The binder covers a mixed surface on an ABC transporter ATP-binding protein from Micrococcales. On one side, a target helix presents glutamates beside exposed methionine and phenylalanine side chains. On the other, loops offer backbone groups, arginines and small nonpolar patches.

Target sequence: MRIELRRVSQGRNGRALPETSLSYGSARATRVVAETEQRPTVLGLLASGRMRPGAGTVLIDGAPDARMLRRRVALVDAPGISEPEPNVSVAGMVAEELMFAGRPPTPFRARHWLDEHGFGDLASTPVGDIEPAARIRIVLECAALRPDVEGLVLVSPDRHGGDPHAWWRIVEDFAARDYAVLAIAGVPAHLVLGDAGAPDDDAASAPASDDAGTPPLRHRRSPNRRRTADRRAESDKTGGSS

Starting binder, a 68-residue minibinder: MARFDFRPFLSRRQRRRAKRFLQLLKRFFPDYDPETIRFRLQRQLILSLGDGPITWDEYLEFEREARR

The two are predicted to dock like this:
Amino acid sequence: MRIELRRVSQGRNGRALPETSLSYGSARATRVVAETEQRPTVLGLLASGRMRPGAGTVLIDGAPDARMLRRRVALVDAPGISEPEPNVSVAGMVAEELMFAGRPPTPFRARHWLDEHGFGDLASTPVGDIEPAARIRIVLECAALRPDVEGLVLVSPDRHGGDPHAWWRIVEDFAARDYAVLAIAGVPAHLVLGDAGAPDDDAASAPASDDAGTPPLRHRRSPNRRRTADRRAESDKTGGSS
Amino acid sequence: MARFDFRPFLSRRQRRRAKRFLQLLKRFFPDYDPETIRFRLQRQLILSLGDGPITWDEYLEFEREARR
Repeated sequence: MRIELRRVSQGRNGRALPETSLSYGSARATRVVAETEQRPTVLGLLASGRMRPGAGTVLIDGAPDARMLRRRVALVDAPGISEPEPNVSVAGMVAEELMFAGRPPTPFRARHWLDEHGFGDLASTPVGDIEPAARIRIVLECAALRPDVEGLVLVSPDRHGGDPHAWWRIVEDFAARDYAVLAIAGVPAHLVLGDAGAPDDDAASAPASDDAGTPPLRHRRSPNRRRTADRRAESDKTGGSS
Repeated sequence: MARFDFRPFLSRRQRRRAKRFLQLLKRFFPDYDPETIRFRLQRQLILSLGDGPITWDEYLEFEREARR
């Protein structure tokens, strides 16, 4: 899945969002810089097909299909739009997300889900009181409960404080699970994280590629399955002649 | 000024879903403020299950409500 914003702007003379072109897509962690609460949320609504652009076009797999885009892309934790109520317990928030995914919104199922994800001790804690990285992991996992969701637009994760590397690693983990992930953050987080995850359109401008190198990624092709390497019979086989 | 009215963006089916969802959350989480939950559910149904995108003017209304 590939999402493109082509010369998208919002507000009179682009005052809410200046003309923006970017793309994000499956298996990529993409980060974009946007300041002010209105600009990050406006970009998030446009990038997820939830706002009509003032100008330009938003495409999913080459088509201007805003309905498909809204179905396949979740707008996650957007201030004043999709963010959870701070006084609601983590279990209550998970129950709401279970309900949206068509599952029973019971306290038992919410706590069970939290236990499975390693957050069982947070179940009774208000969402506003949990650590930023835990919040961001939980809201992204909850958005992924809906089976049609293949993309995640995370709005202003840096507003919660904490180390930006913590939530960026979570975004990268979701990209490794084949999600299309767009994170929208301010300048301070961008300065800490650097240029990793820049939009493809910016990267396509062909900087001198002397330090933009790809890390050595060893597990891309269907290499040998780890089953052969660690199975007890393989261990016996490896030392078997002894 | 009246609060932003989400009802024009909800189909008859979606309004029934919002009512059912509110009843379920009230039953299982009775300590939650019903008006806050109703407003949130209607907003989420538009954003997650909406029949069309919001306009710029509607977003400005959303933002004003969120800053209250």

All structures and binding outcomes here are computed estimates, and none has been measured. Each mutant is compared with its parent, the best design up to that point.

## Mutant 1: L24Q

The binder's L24, in helix 1, rests against the target's P105. With L24Q, predicted affinity improves over the parent.

The binder shifts, bringing Q24 against the target's M99. Its F29 gains contact with the target's E96 and M99, and its Y32 hydrogen-bonds to E96. Glutamine can pack through its methylenes while leaving a polar tip in water, which may suit this position, though the gain could equally come from the new pose. L24Q is carried forward.

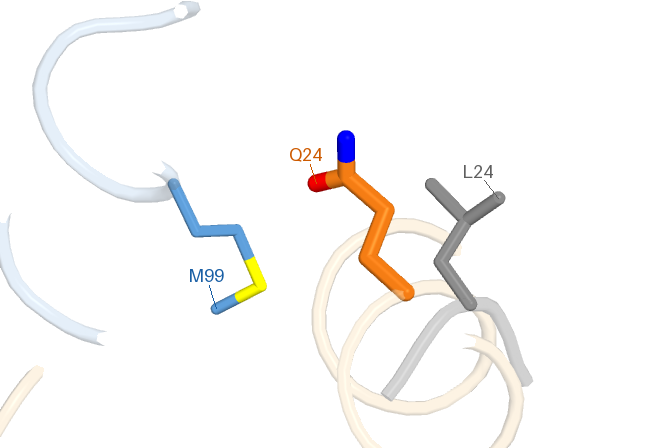
L24Q near the target's M99, with the old binder laid onto the new pose; the old side chain is gray, the new one orange and target residues blue. The close-ups each come from a single predicted structure, whose polar contacts are dashed; the text counts only contacts that most of the models share.

## Mutant 2: F21R and Y32W

In the binder, F21 of helix 1 packs against the target's M99 and F100, while Y32, in the following loop, hydrogen-bonds to the target's E96. Evaluated together, F21R and Y32W give a much looser predicted binder.

The pose moves. R21 keeps only the M99 contact, and W32 lies against the target's V88, G92 and E96 without the hydrogen bond. Losing either the aromatic packing or the hydroxyl could be responsible.

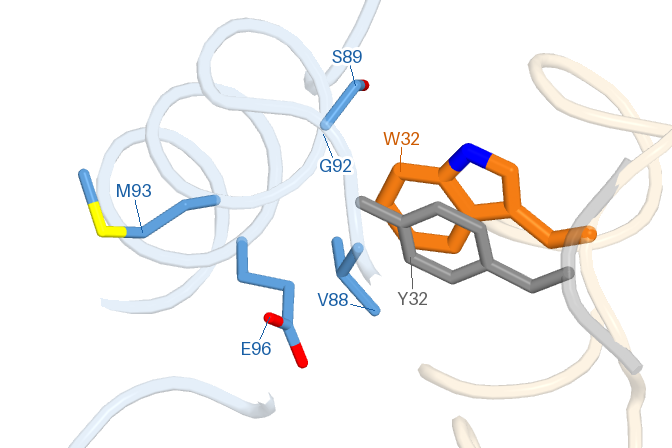
Y32W among the target's V88, S89, G92, M93 and E96, with the old binder laid onto the new pose.

## Mutant 3: L25F and I54L

The binder's L25, in helix 1, touches the target's M99. Its loop residue I54 pairs backbone to backbone with the target's R50 and R52 and packs on M51. Against this target, L25F with I54L makes for a far worse binder in the model.

F25 reaches the target's G92 and E96 as well as M99, but the pose shifts and the binder's Y32 loses its hydrogen bond. L54 retains the backbone pairing and loses M51. Extra bulk at one site or altered branching at the other may spoil the fit.

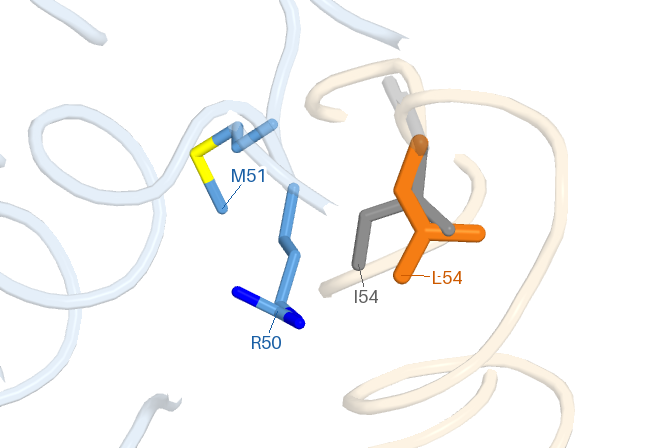
I54L beside the target's R50 and M51.

## Mutant 4: L49P

L49, in the binder's helix 2, has no lasting contact with the target. Predicted affinity for L49P falls steeply from that of the parent.

P49 meets the target's R70 and R71, with a backbone hydrogen bond to R70, but the binder's F29 loses E96 and M99 across the interface. Proline lacks an amide hydrogen and restricts the backbone, so it may distort the end of the helix.

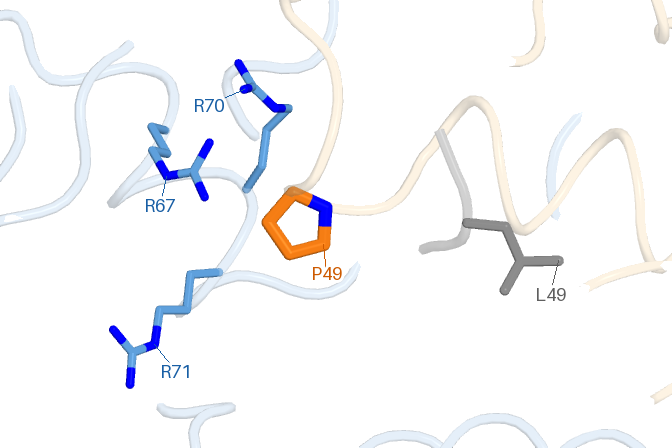
L49P near the target's R67, R70 and R71, with the old binder laid onto the new pose.

## Mutant 5: I37V

The binder's I37, also in helix 2, makes no consistent target contact. The mutation under test is I37V, and the resulting binder is expected to hold the target far more loosely.

V37 likewise stays clear, yet the pose shifts and the binder's F21 leaves the target's F100. Direct contacts at position 37 cannot explain this; the missing methyl group may matter to the binder's internal packing.

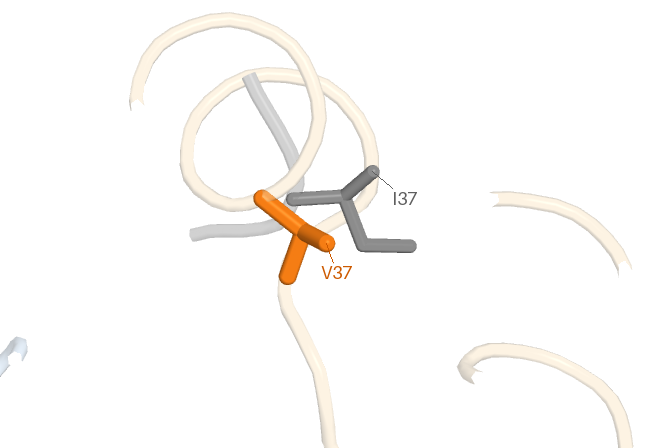
I37V, with the old binder laid onto the new pose and no target residue close enough to draw.

## Mutant 6: L47D

The binder's L47, in helix 2, nestles against the target's L75, I81 and S82, and its backbone hydrogen-bonds to R50. L47D makes for a worse predicted binder.

D47 keeps the hydrogen bond and adds a salt bridge to R50, but gives up the leucine's packing. The ion pair apparently does not repay the lost nonpolar contact.

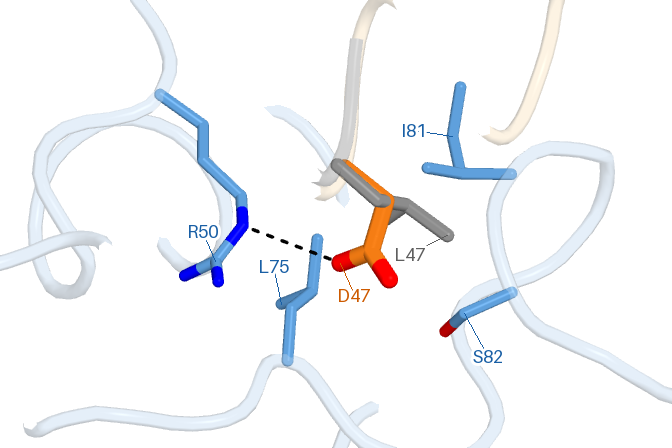
L47D among the target's R50, L75, I81 and S82.

## Mutant 7: F28Q

F28, in the binder's helix 1, leans on the target's P105. With F28Q, computed affinity shows no real departure from the parent.

Q28 touches the same proline, suggesting that this contact does not require an aromatic ring. The parent keeps F28.

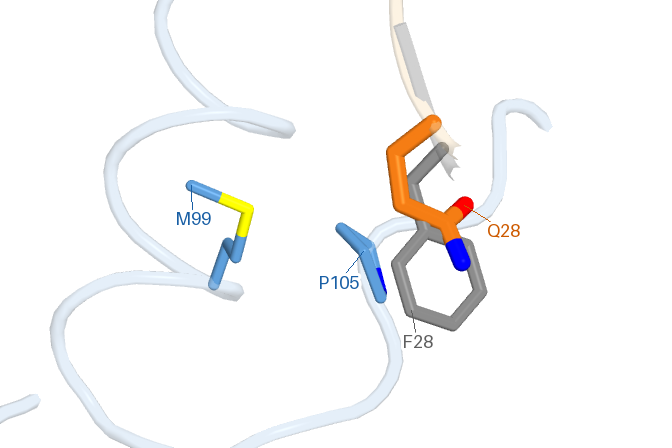
F28Q beside the target's M99 and P105.

## Mutant 8: R43K and Q44Y

In helix 2, the binder's R43 touches the target's I81, hydrogen-bonds to the E83 backbone and forms a salt bridge with E85. Its neighbor Q44 packs on the target's F100. The combination of R43K and Q44Y is predicted to bind more loosely than the parent.

K43 turns to the target's S82 and E97, Y44 stays on F100, and the binder's L47 loses the target's I81. Lysine cannot reproduce arginine's spread of hydrogen bonds, and tyrosine is bulkier than glutamine; either could account for the decline.

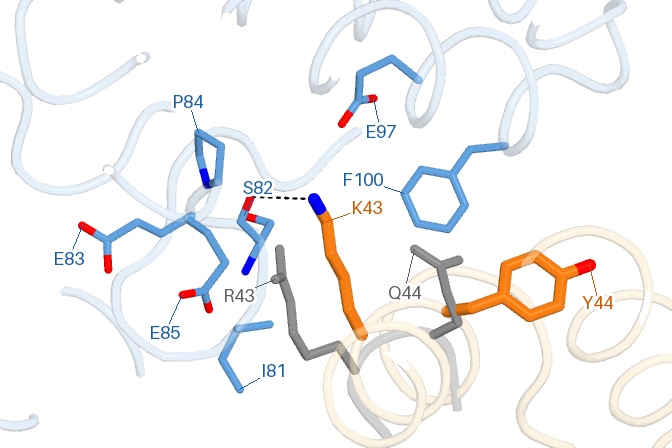
R43K and Q44Y near the target's I81 to E85, E97 and F100.

## Mutant 9: L47E

L47E returns to the binder leucine that packs on the target's L75, I81 and S82. In the model, it makes for a far worse binder.

E47 forms a salt bridge with the target's R50 but loses both the packing and the backbone hydrogen bond. The binder's F62 also leaves the target's I81. As with aspartate, charge seems a poor substitute for nonpolar surface.

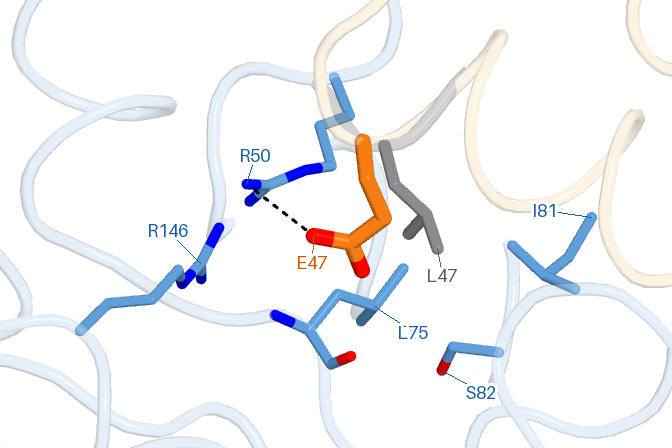
L47E among the target's R50, L75, I81, S82 and R146.

## Mutant 10: L47H and F62R

The binder's L47 and its helix 3 residue F62 both touch the target's I81. With L47H and F62R, predicted affinity drops sharply.

The pose shifts, H47 only grazes the target's R50 and R70, and R62 finds no stable partner. Uncovering I81 is a plausible cause, although the two mutations cannot be weighed separately.

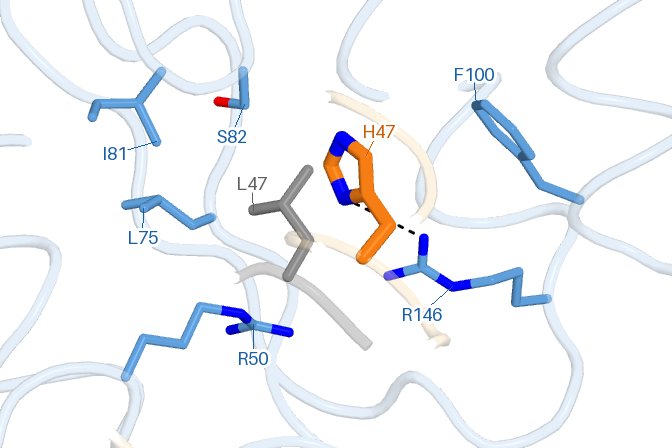
L47H near the target's R50, L75, I81, S82, F100 and R146.

## Mutant 11: R40M and D51A

The binder's R40, in helix 2, forms salt bridges with the target's E85 and E96. The backbone of its loop residue D51 hydrogen-bonds to the target's R70. Taken together, R40M and D51A yield a tighter predicted binder.

M40 packs against E96, and A51 only brushes the target's R50 and R70. The binder's Y32 loses its hydrogen bond, while its R3 gains hydrogen bonds to the target backbone at I81 and E83. These new bonds may outweigh the lost salt bridges, but this comparison cannot divide the credit. Both mutations are carried forward.

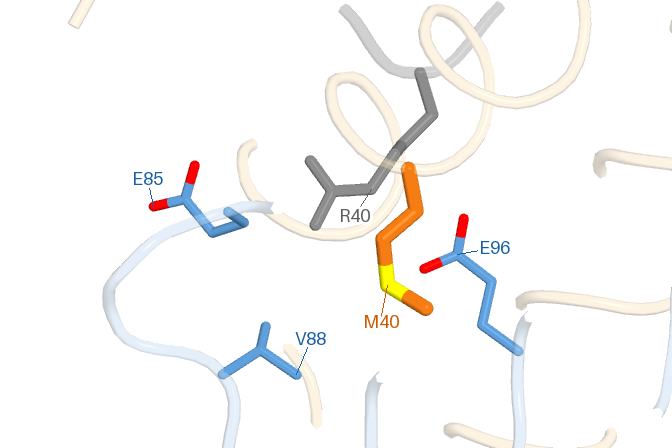
R40M near the target's E85, V88 and E96.

## Mutant 12: Q44R and E63L

In the new parent, the binder's Q44 hydrogen-bonds to the target's E96 and packs on F100. E63, in helix 3, forms a salt bridge with the target's R39. Q44R with E63L is expected to make a far worse binder.

R44 pairs with the target's E96 and E97, while L63 loses R39 and scarcely reaches Q38. The binder's R3 also loses its hold on the target backbone. Either mutation could contribute.

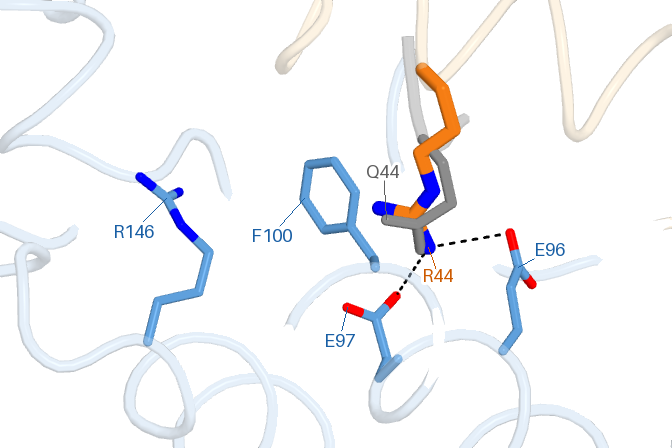
Q44R among the target's E96, E97, F100 and R146.

## Mutant 13: L49P

L49P is now made in the parent carrying M40 and A51, where the binder's L49 still lacks a regular target partner. Computed affinity declines steeply.

P49 again engages the target's R70 and R71, and the binder's R3 contacts disappear. A similar result in two parents supports the inference that proline disturbs the local backbone.

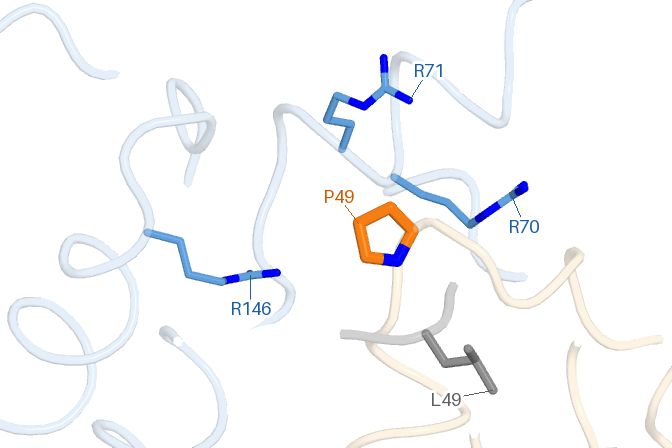
L49P near the target's R70, R71 and R146, with the old binder laid onto the new pose.

## Mutant 14: Q44R

Here Q44R stands alone, replacing the binder glutamine that touches the target's E96 and F100. The resulting binder is predicted to be much looser than the parent.

R44 keeps F100 and forms salt bridges with E96 and E97, but the binder's R3 again lets go. Q44R is thus sufficient for a large decline without E63L. It may compete with the binder's R43, which pairs with those same glutamates in the parent.

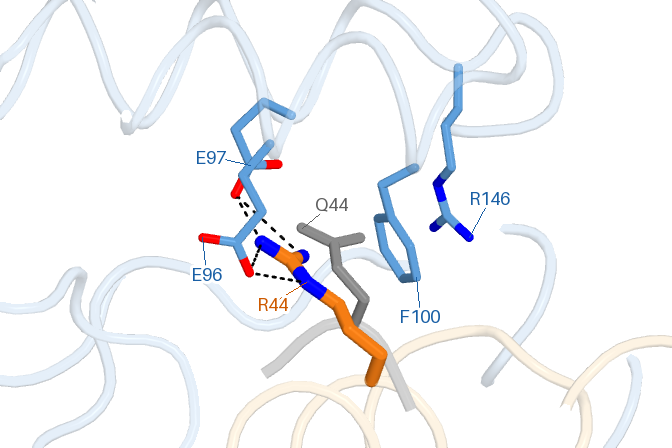
Q44R, made alone, beside the target's E96, E97, F100 and R146.

## Mutant 15: M40R

M40R restores arginine where the binder's methionine packs on the target's E96, leaving A51 in place. Against the target, this makes for a far worse predicted binder.

R40 recovers the salt bridge to E96 but not to E85, and the binder's R3 contacts vanish. Methionine therefore matters when A51 is present, perhaps because it covers the glutamate's methylenes without adding another positive charge near R43. The separate effect of D51A remains uncertain.

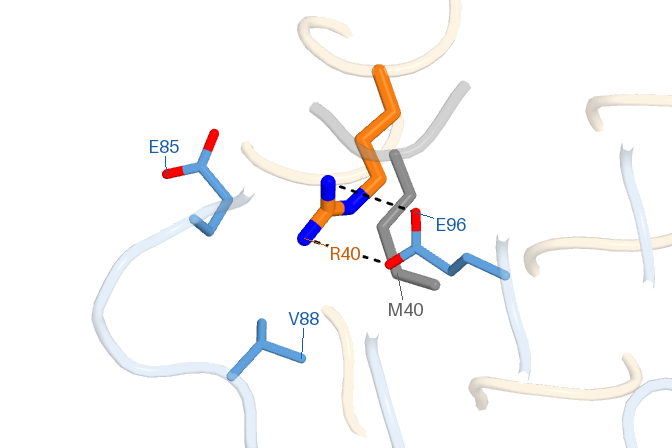
M40R near the target's E85, V88 and E96.

## The resulting design

The best design is mutant 11, carrying L24Q, R40M and D51A. It is predicted to bind far better than the starting binder, with a confidently modelled interface.

Final sequence: MARFDFRPFLSRRQRRRAKRFLQQLKRFFPDYDPETIRFMLQRQLILSLGAGPITWDEYLEFEREARR

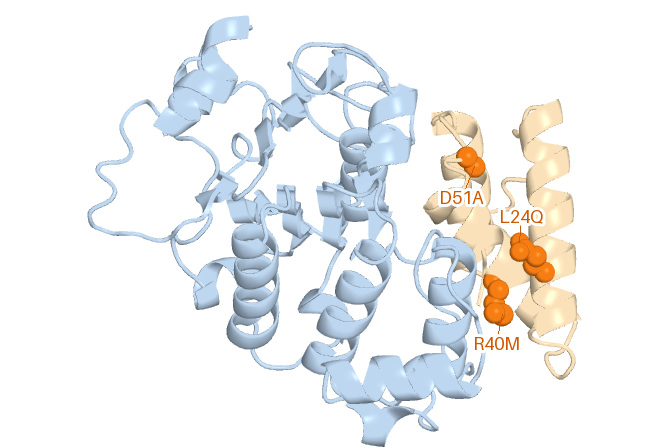
The whole final complex, with the target pale blue, the binder pale orange and side chains that differ from the start shown as orange spheres.

## What this target wants

Along the target's E96 to F100 stretch, the predictions favor nonpolar packing from the binder's F21, L25, F29 and M40, with glutamine at 24 and 44. The binder's R43 supplies the positive charge for the target's E96 and E97. Position 28 accepts phenylalanine or glutamine.

Around the target's G80 to E83 loop, the favored design places leucine at binder position 47 and hydrogen-bonds to the backbone through R3. The binder's I54 pairs with the target backbone at R50 and R52. Helix 3 adds the aromatic W56, Y59 and F62, and an acidic E63 for the target's R39, though none of these was tested alone.

The predictions disfavor arginine at binder positions 40 and 44 in the final design, acids at 47, proline at 49 and shortening I37 to valine. On this surface, a new salt bridge is repeatedly predicted to be a poor trade when packing or backbone hydrogen bonds are lost with it.